Designing a Minibinder for a Bacterial HTH hxlR-type Domain-Containing Protein

How can a small protein grip a surface that mixes oily side chains, glycines and acidic groups? Nonpolar atoms need close cover, glycines offer only backbone, and charges need water or a polar partner. This is the problem posed by a largely helical site on our target, a bacterial HTH hxlR-type domain-containing protein.

Target sequence: MPVPDGGGCGADHATSEVRRVLDRVGDKWSVLILGTLSGGPLRFTELLHGISGISQRMLTLNLRQLERDGLVSRTVHAVVPPRVDYELTDLGRTLLPPVLALVQWAMENTDEIQGHREGFDAQAAGGQA

Starting 63-residue minibinder: HPMTKEELIAGQKKAVKELIKASNLWEEAKAKSKKSEEYKIRKKEYKEAFAEYNWYIFRLINF

All structures and binding effects here are computed, and none is measured. Each variant carries one swap in the binder and is compared with the parent sequence, the best-ranked design up to that point.

Problem: What does asparagine in place of Val16, in the binder's first helix, do?

Solution: It is expected to reduce affinity. Valine only brushes the target's Thr36 and Gly50, and the variant cannot be placed reliably on the target. A polar amide may be costly to shield from water here, though no dependable contacts confirm this. Val16 stays.

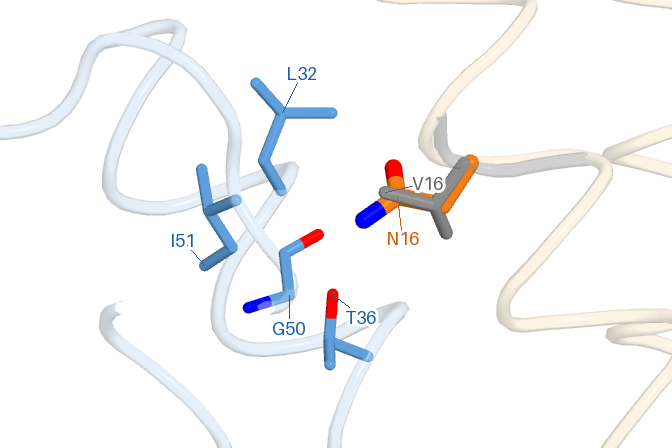
Asparagine (orange) in place of Val16 (gray), overlaid on the parent's pose, with target Leu32, Thr36, Gly50 and Ile51 in blue. Only one of the repeated predictions is pictured each time, with dashes for its possible hydrogen bonds; a bond that most other predictions lack is treated as absent in the text.

Problem: How does phenylalanine in place of Leu60, in the second helix, fare?

Solution: Reduced affinity is predicted. Leucine rests against the target's Ser38 and Gly39, whereas the variant has no trustworthy binding arrangement. A rigid ring may fit poorly so near the target's backbone, and the swap is dropped.

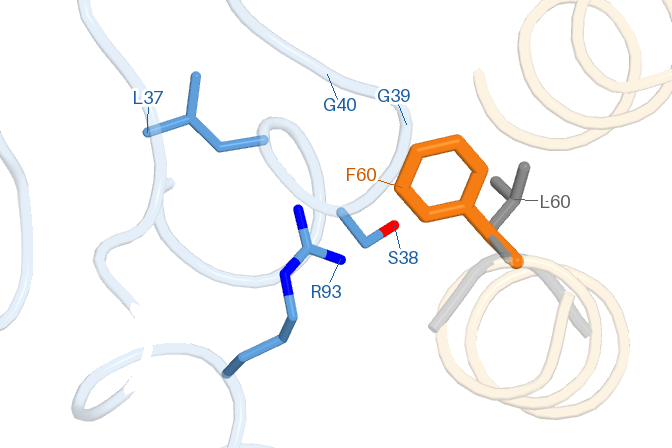
Phenylalanine in place of Leu60, overlaid on the parent's pose, near target Ser38, Gly39 and Arg93.

Problem: What about glutamine in place of Leu60?

Solution: This swap is also expected to reduce affinity. The variant's placement is uncertain, so its contacts are unknown. Glutamine is flexible but polar, which suggests that leucine's nonpolar cover of target Ser38 and Gly39 matters.

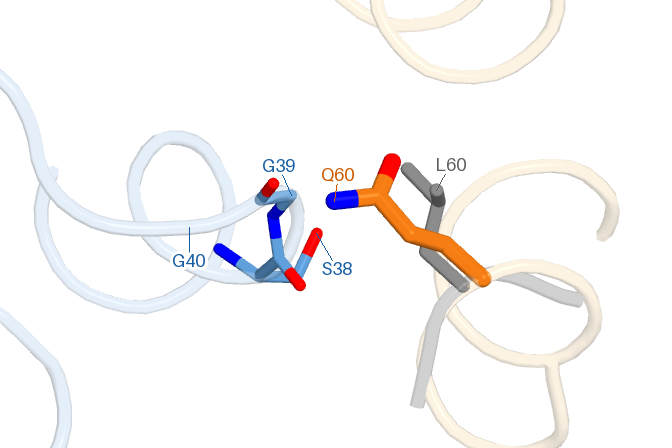
Glutamine in place of Leu60, overlaid on the parent's pose, near target Ser38, Gly39 and Gly40.

Problem: What follows from lysine in place of Leu19, in the first helix?

Solution: Predicted affinity falls. Leucine makes only glancing contact with the target's Leu32, yet with lysine no reliable complex emerges. A charge beside that nonpolar side chain is plausibly unwelcome, and Leu19 remains.

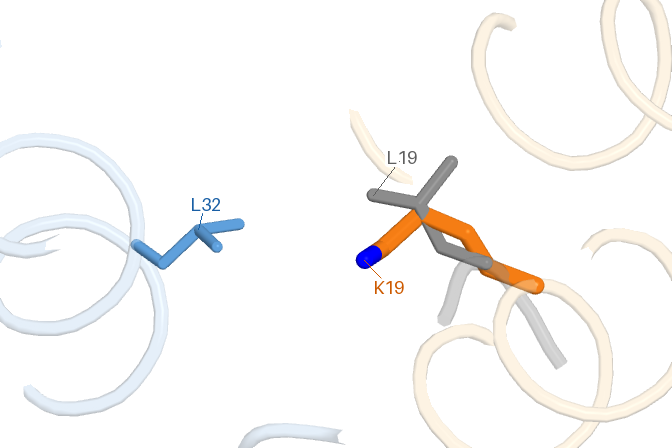
Lysine in place of Leu19, with target Leu32.

Problem: How does tyrosine in place of Leu60 compare?

Solution: Tyrosine is expected to reduce affinity. Leucine's fit against target Ser38 and Gly39 again gives way to an uncertain placement. Together, the swaps here suggest a preference for a nonpolar side chain without a bulky ring, and Leu60 is kept.

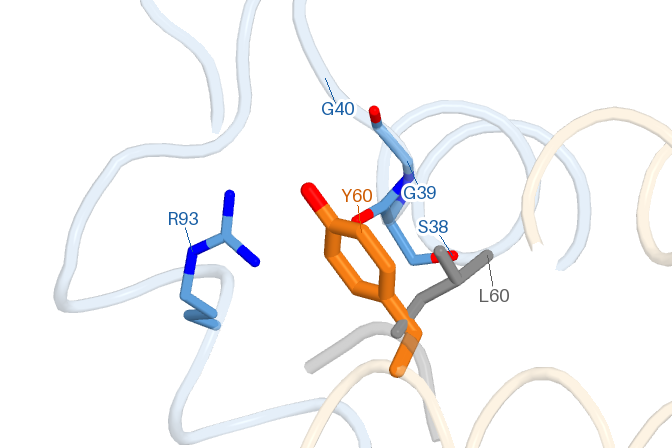
Tyrosine in place of Leu60, overlaid on the parent's pose, near target Ser38, Gly39 and Arg93.

Problem: What happens with arginine in place of Lys34, in the loop between the binder's helices?

Solution: The swap is expected to enhance affinity. Lysine hardly reaches the target's Gln114, while arginine lies against it. Both are positive, so the gain probably reflects arginine's longer reach and broad, flat end. Arg34 joins the parent sequence.

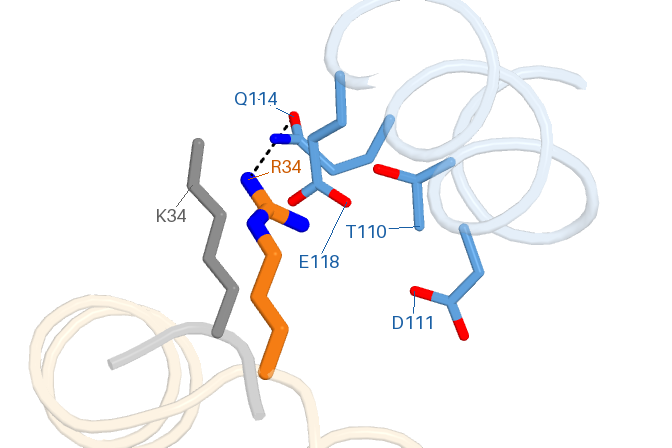
Arginine in place of Lys34, with target Thr110, Asp111, Gln114 and Glu118.

Problem: What is the effect of alanine in place of Tyr46, in the second helix?

Solution: A large enhancement of affinity is predicted. Tyrosine presses on the target's Met107, which alanine only grazes, but binder Arg34 gains a salt bridge to target Asp111. Removing the large ring may let this end of the binder settle more favorably. Ala46 is carried forward.

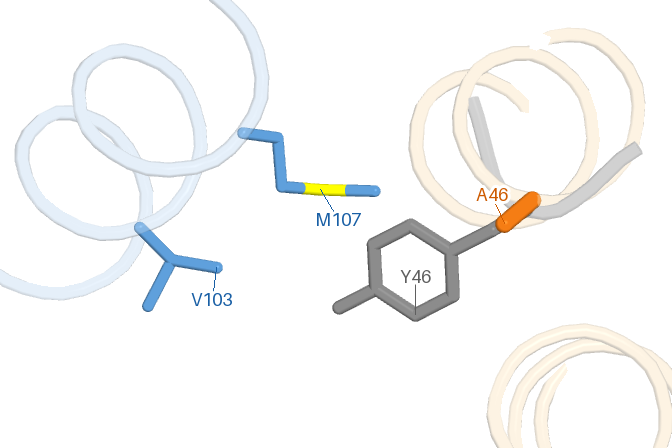
Alanine in place of Tyr46, with target Val103 and Met107.

Problem: How does valine in place of Ile61, near the end of the second helix, fare?

Solution: It is expected to reduce affinity sharply. Isoleucine contacts target Arg93 and Pro97, with a backbone hydrogen bond to Arg93. Valine, one carbon smaller, meets Thr94 and Pro97 instead.

Contacts shift elsewhere too. Binder Gln12 moves its hydrogen bond from the backbone of target Gly35 to that of Ser38, binder Tyr53 also bonds to Ser38, and binder Lys13 takes over from Ile9 against target Gly39. A small trim appears to shift the wider fit, and Ile61 stays.

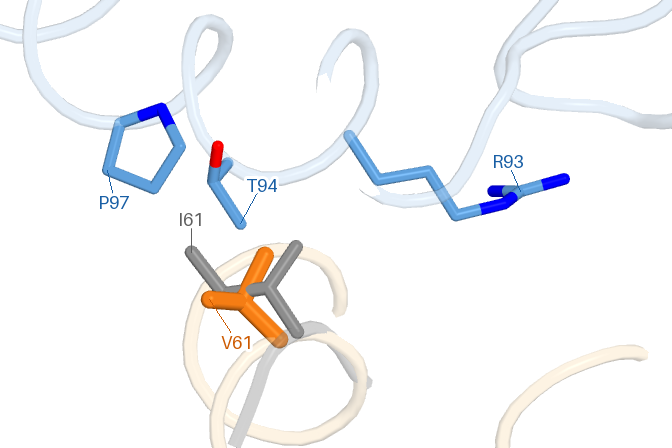
Valine in place of Ile61, with the parent overlaid on the variant's pose, near target Arg93, Thr94 and Pro97.

Problem: What does tryptophan in place of Tyr53, in the second helix, do?

Solution: Enhanced affinity is expected. Tyrosine skims the target's Val31, Leu32, Gly35, Thr36 and Leu100, while tryptophan sits firmly against all but Thr36. The larger ring seems to fill this mostly nonpolar patch, outweighing the loss of binder Gln12's hydrogen bond to target Gly35 and binder Ile57's contact with target Leu96. Trp53 is adopted.

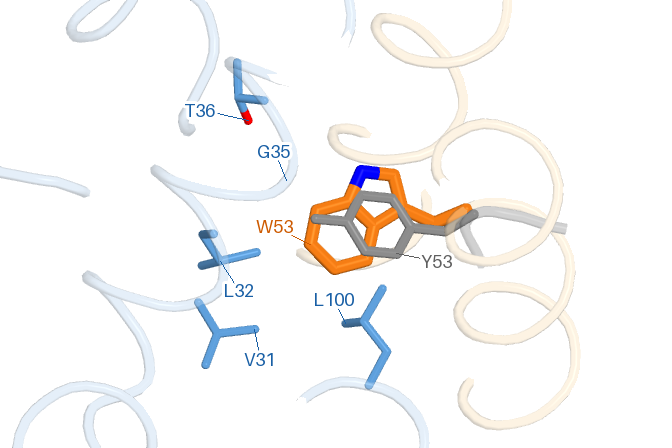
Tryptophan in place of Tyr53, with target Val31, Leu32, Gly35, Thr36 and Leu100.

Problem: What does tryptophan in place of Ile20, in the first helix, do?

Solution: Predicted affinity drops steeply. Isoleucine nestles against target Leu32, Ile51 and Ser52. Tryptophan keeps Ser52 but trades the two aliphatic partners for Trp29 and Gly53, and binder Trp26 loses contact with target Met107. The ring is probably too large for isoleucine's niche, so Ile20 is retained.

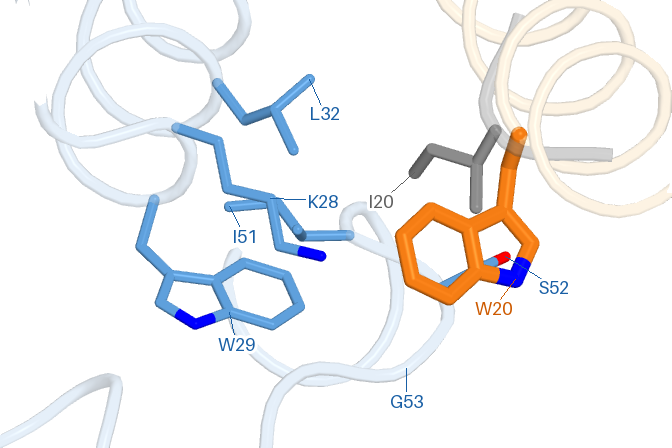
Tryptophan in place of Ile20, with target Trp29, Leu32, Ile51, Ser52 and Gly53.

Problem: What comes of tryptophan in place of Ile61?

Solution: This swap is expected to reduce affinity greatly. In the current parent sequence, isoleucine lies against target Ser38 and Pro97. Tryptophan reaches Arg93, Thr94 and Pro97, but both it and binder Leu60 lose hold of Ser38. With a smaller and a larger residue both disfavored, the fit seems tuned to isoleucine, which stays.

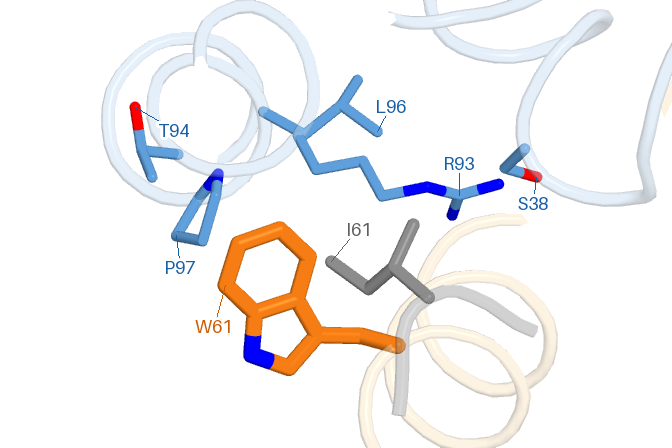
Tryptophan in place of Ile61, with target Ser38, Arg93, Thr94 and Pro97.

Problem: How does serine in place of Gln12, in the first helix, compare?

Solution: Expected affinity is about the same. Glutamine now only brushes target Gly35, Thr36 and Ser38, and serine brushes Ser38 alone, so there may be little to lose. Binder Trp53 also slips off target Leu100 without evident cost. The parent sequence keeps Gln12.

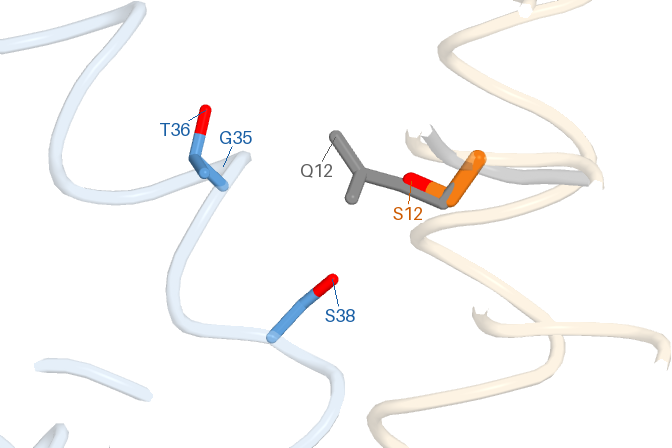
Serine in place of Gln12, with target Gly35, Thr36 and Ser38.

Problem: What happens with isoleucine in place of Ala46?

Solution: Little change in affinity is predicted. Isoleucine makes firmer contact than alanine with target Met107, but binder Trp26 loses its own, perhaps an even trade. The position seems to tolerate moderate aliphatic bulk better than tyrosine's ring. Ala46 remains.

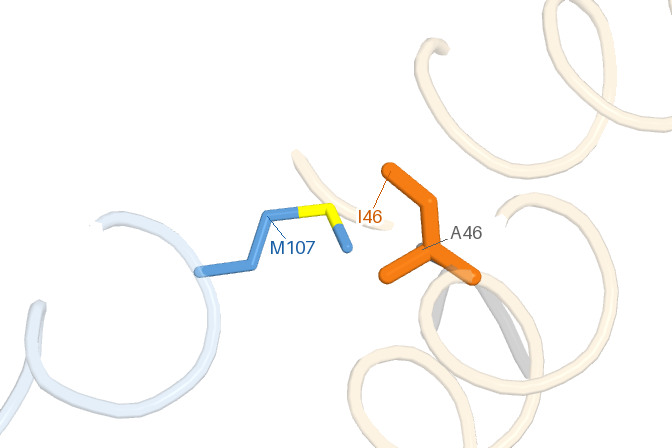
Isoleucine in place of Ala46, with target Met107.

Problem: What is the effect of glutamate in place of Asn54, in the second helix?

Solution: The swap is expected to leave affinity essentially unchanged. Either side chain leans on target Leu100, and the added charge may stay exposed to water. New contacts of binder Gln12 with target Thr36 and binder Phe58 with target Pro97 bring no clear benefit. Asn54 stays.

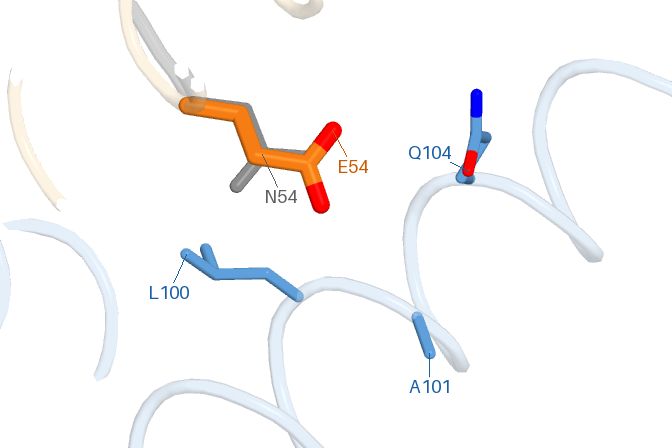
Glutamate in place of Asn54, with target Leu100, Ala101 and Gln104.

Problem: What follows from leucine in place of Lys13, in the first helix?

Solution: Leucine is expected to enhance affinity. Lysine has no lasting contact with the target, while leucine lightly touches its Thr36 and Leu42. Neighboring binder Gln12 now rests on Thr36 and hydrogen bonds to its backbone, although binder Trp53 loses target Val31. Leucine's own contacts are so faint that the benefit may be indirect. Leu13 enters the parent sequence.

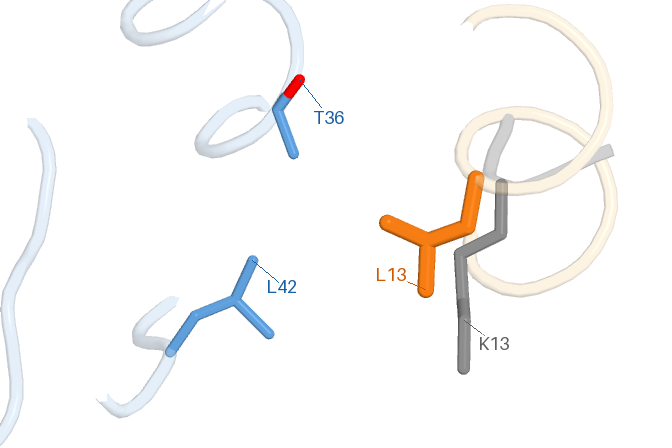
Leucine in place of Lys13, with target Thr36 and Leu42.

Problem: How does glutamate in place of Ile20 fare?

Solution: The prediction is reduced affinity. Glutamate forms a salt bridge with target Lys28 and keeps isoleucine's contacts with Leu32 and Ser52, but loses Ile51. The ion pair probably fails to repay the lost packing and the cost of putting a charge against a nonpolar surface. Ile20 stays.

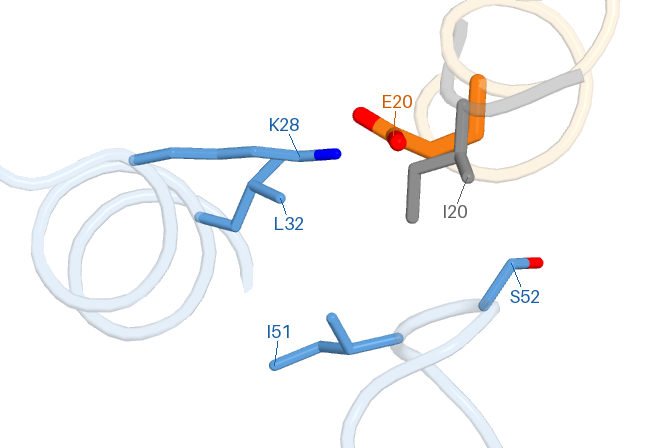
Glutamate in place of Ile20, with target Lys28, Leu32, Ile51 and Ser52.

The best design overall has leucine in place of Lys13, arginine in place of Lys34, alanine in place of Tyr46 and tryptophan in place of Tyr53. Its interface is modelled with confidence, and together the swaps are expected to enhance affinity greatly over the start.

Final sequence: HPMTKEELIAGQLKAVKELIKASNLWEEAKAKSRKSEEYKIRKKEAKEAFAEWNWYIFRLINF

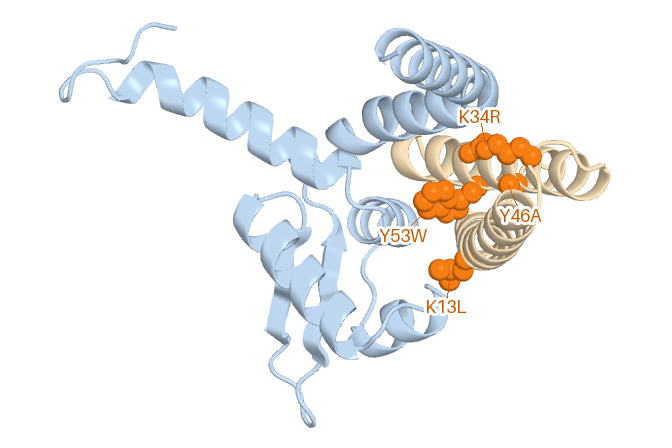
The final complex, with the target pale blue, the binder pale orange and side chains that differ from the start as orange spheres.

What does this target want from a binder? The predictions favor a closely fitted nonpolar core: binder Ile20 against target Leu32, Ile51 and Ser52, binder Trp53 across target Leu32, Gly35 and Leu100, and binder Leu60 and Ile61 covering target Ser38, Gly39 and Pro97 between them. Binder Trp26, Phe50 and Ile57 extend this surface, though no variant tests them.

At the acidic edge, the predictions favor arginine at binder position 34, which joins binder Lys43 in pairing with target Asp111, while binder Lys47 pairs with target Glu108. They also favor nonpolar side chains at binder positions 13, 16 and 19, and alanine or isoleucine over tyrosine at 46. Positions 12 and 54 tolerate the polar alternatives tried. The binder choices they disfavor are asparagine at 16, charge at 19 or 20, tryptophan at 20, aromatic rings or glutamine at 60, and either trimming Ile61 to valine or enlarging it to tryptophan.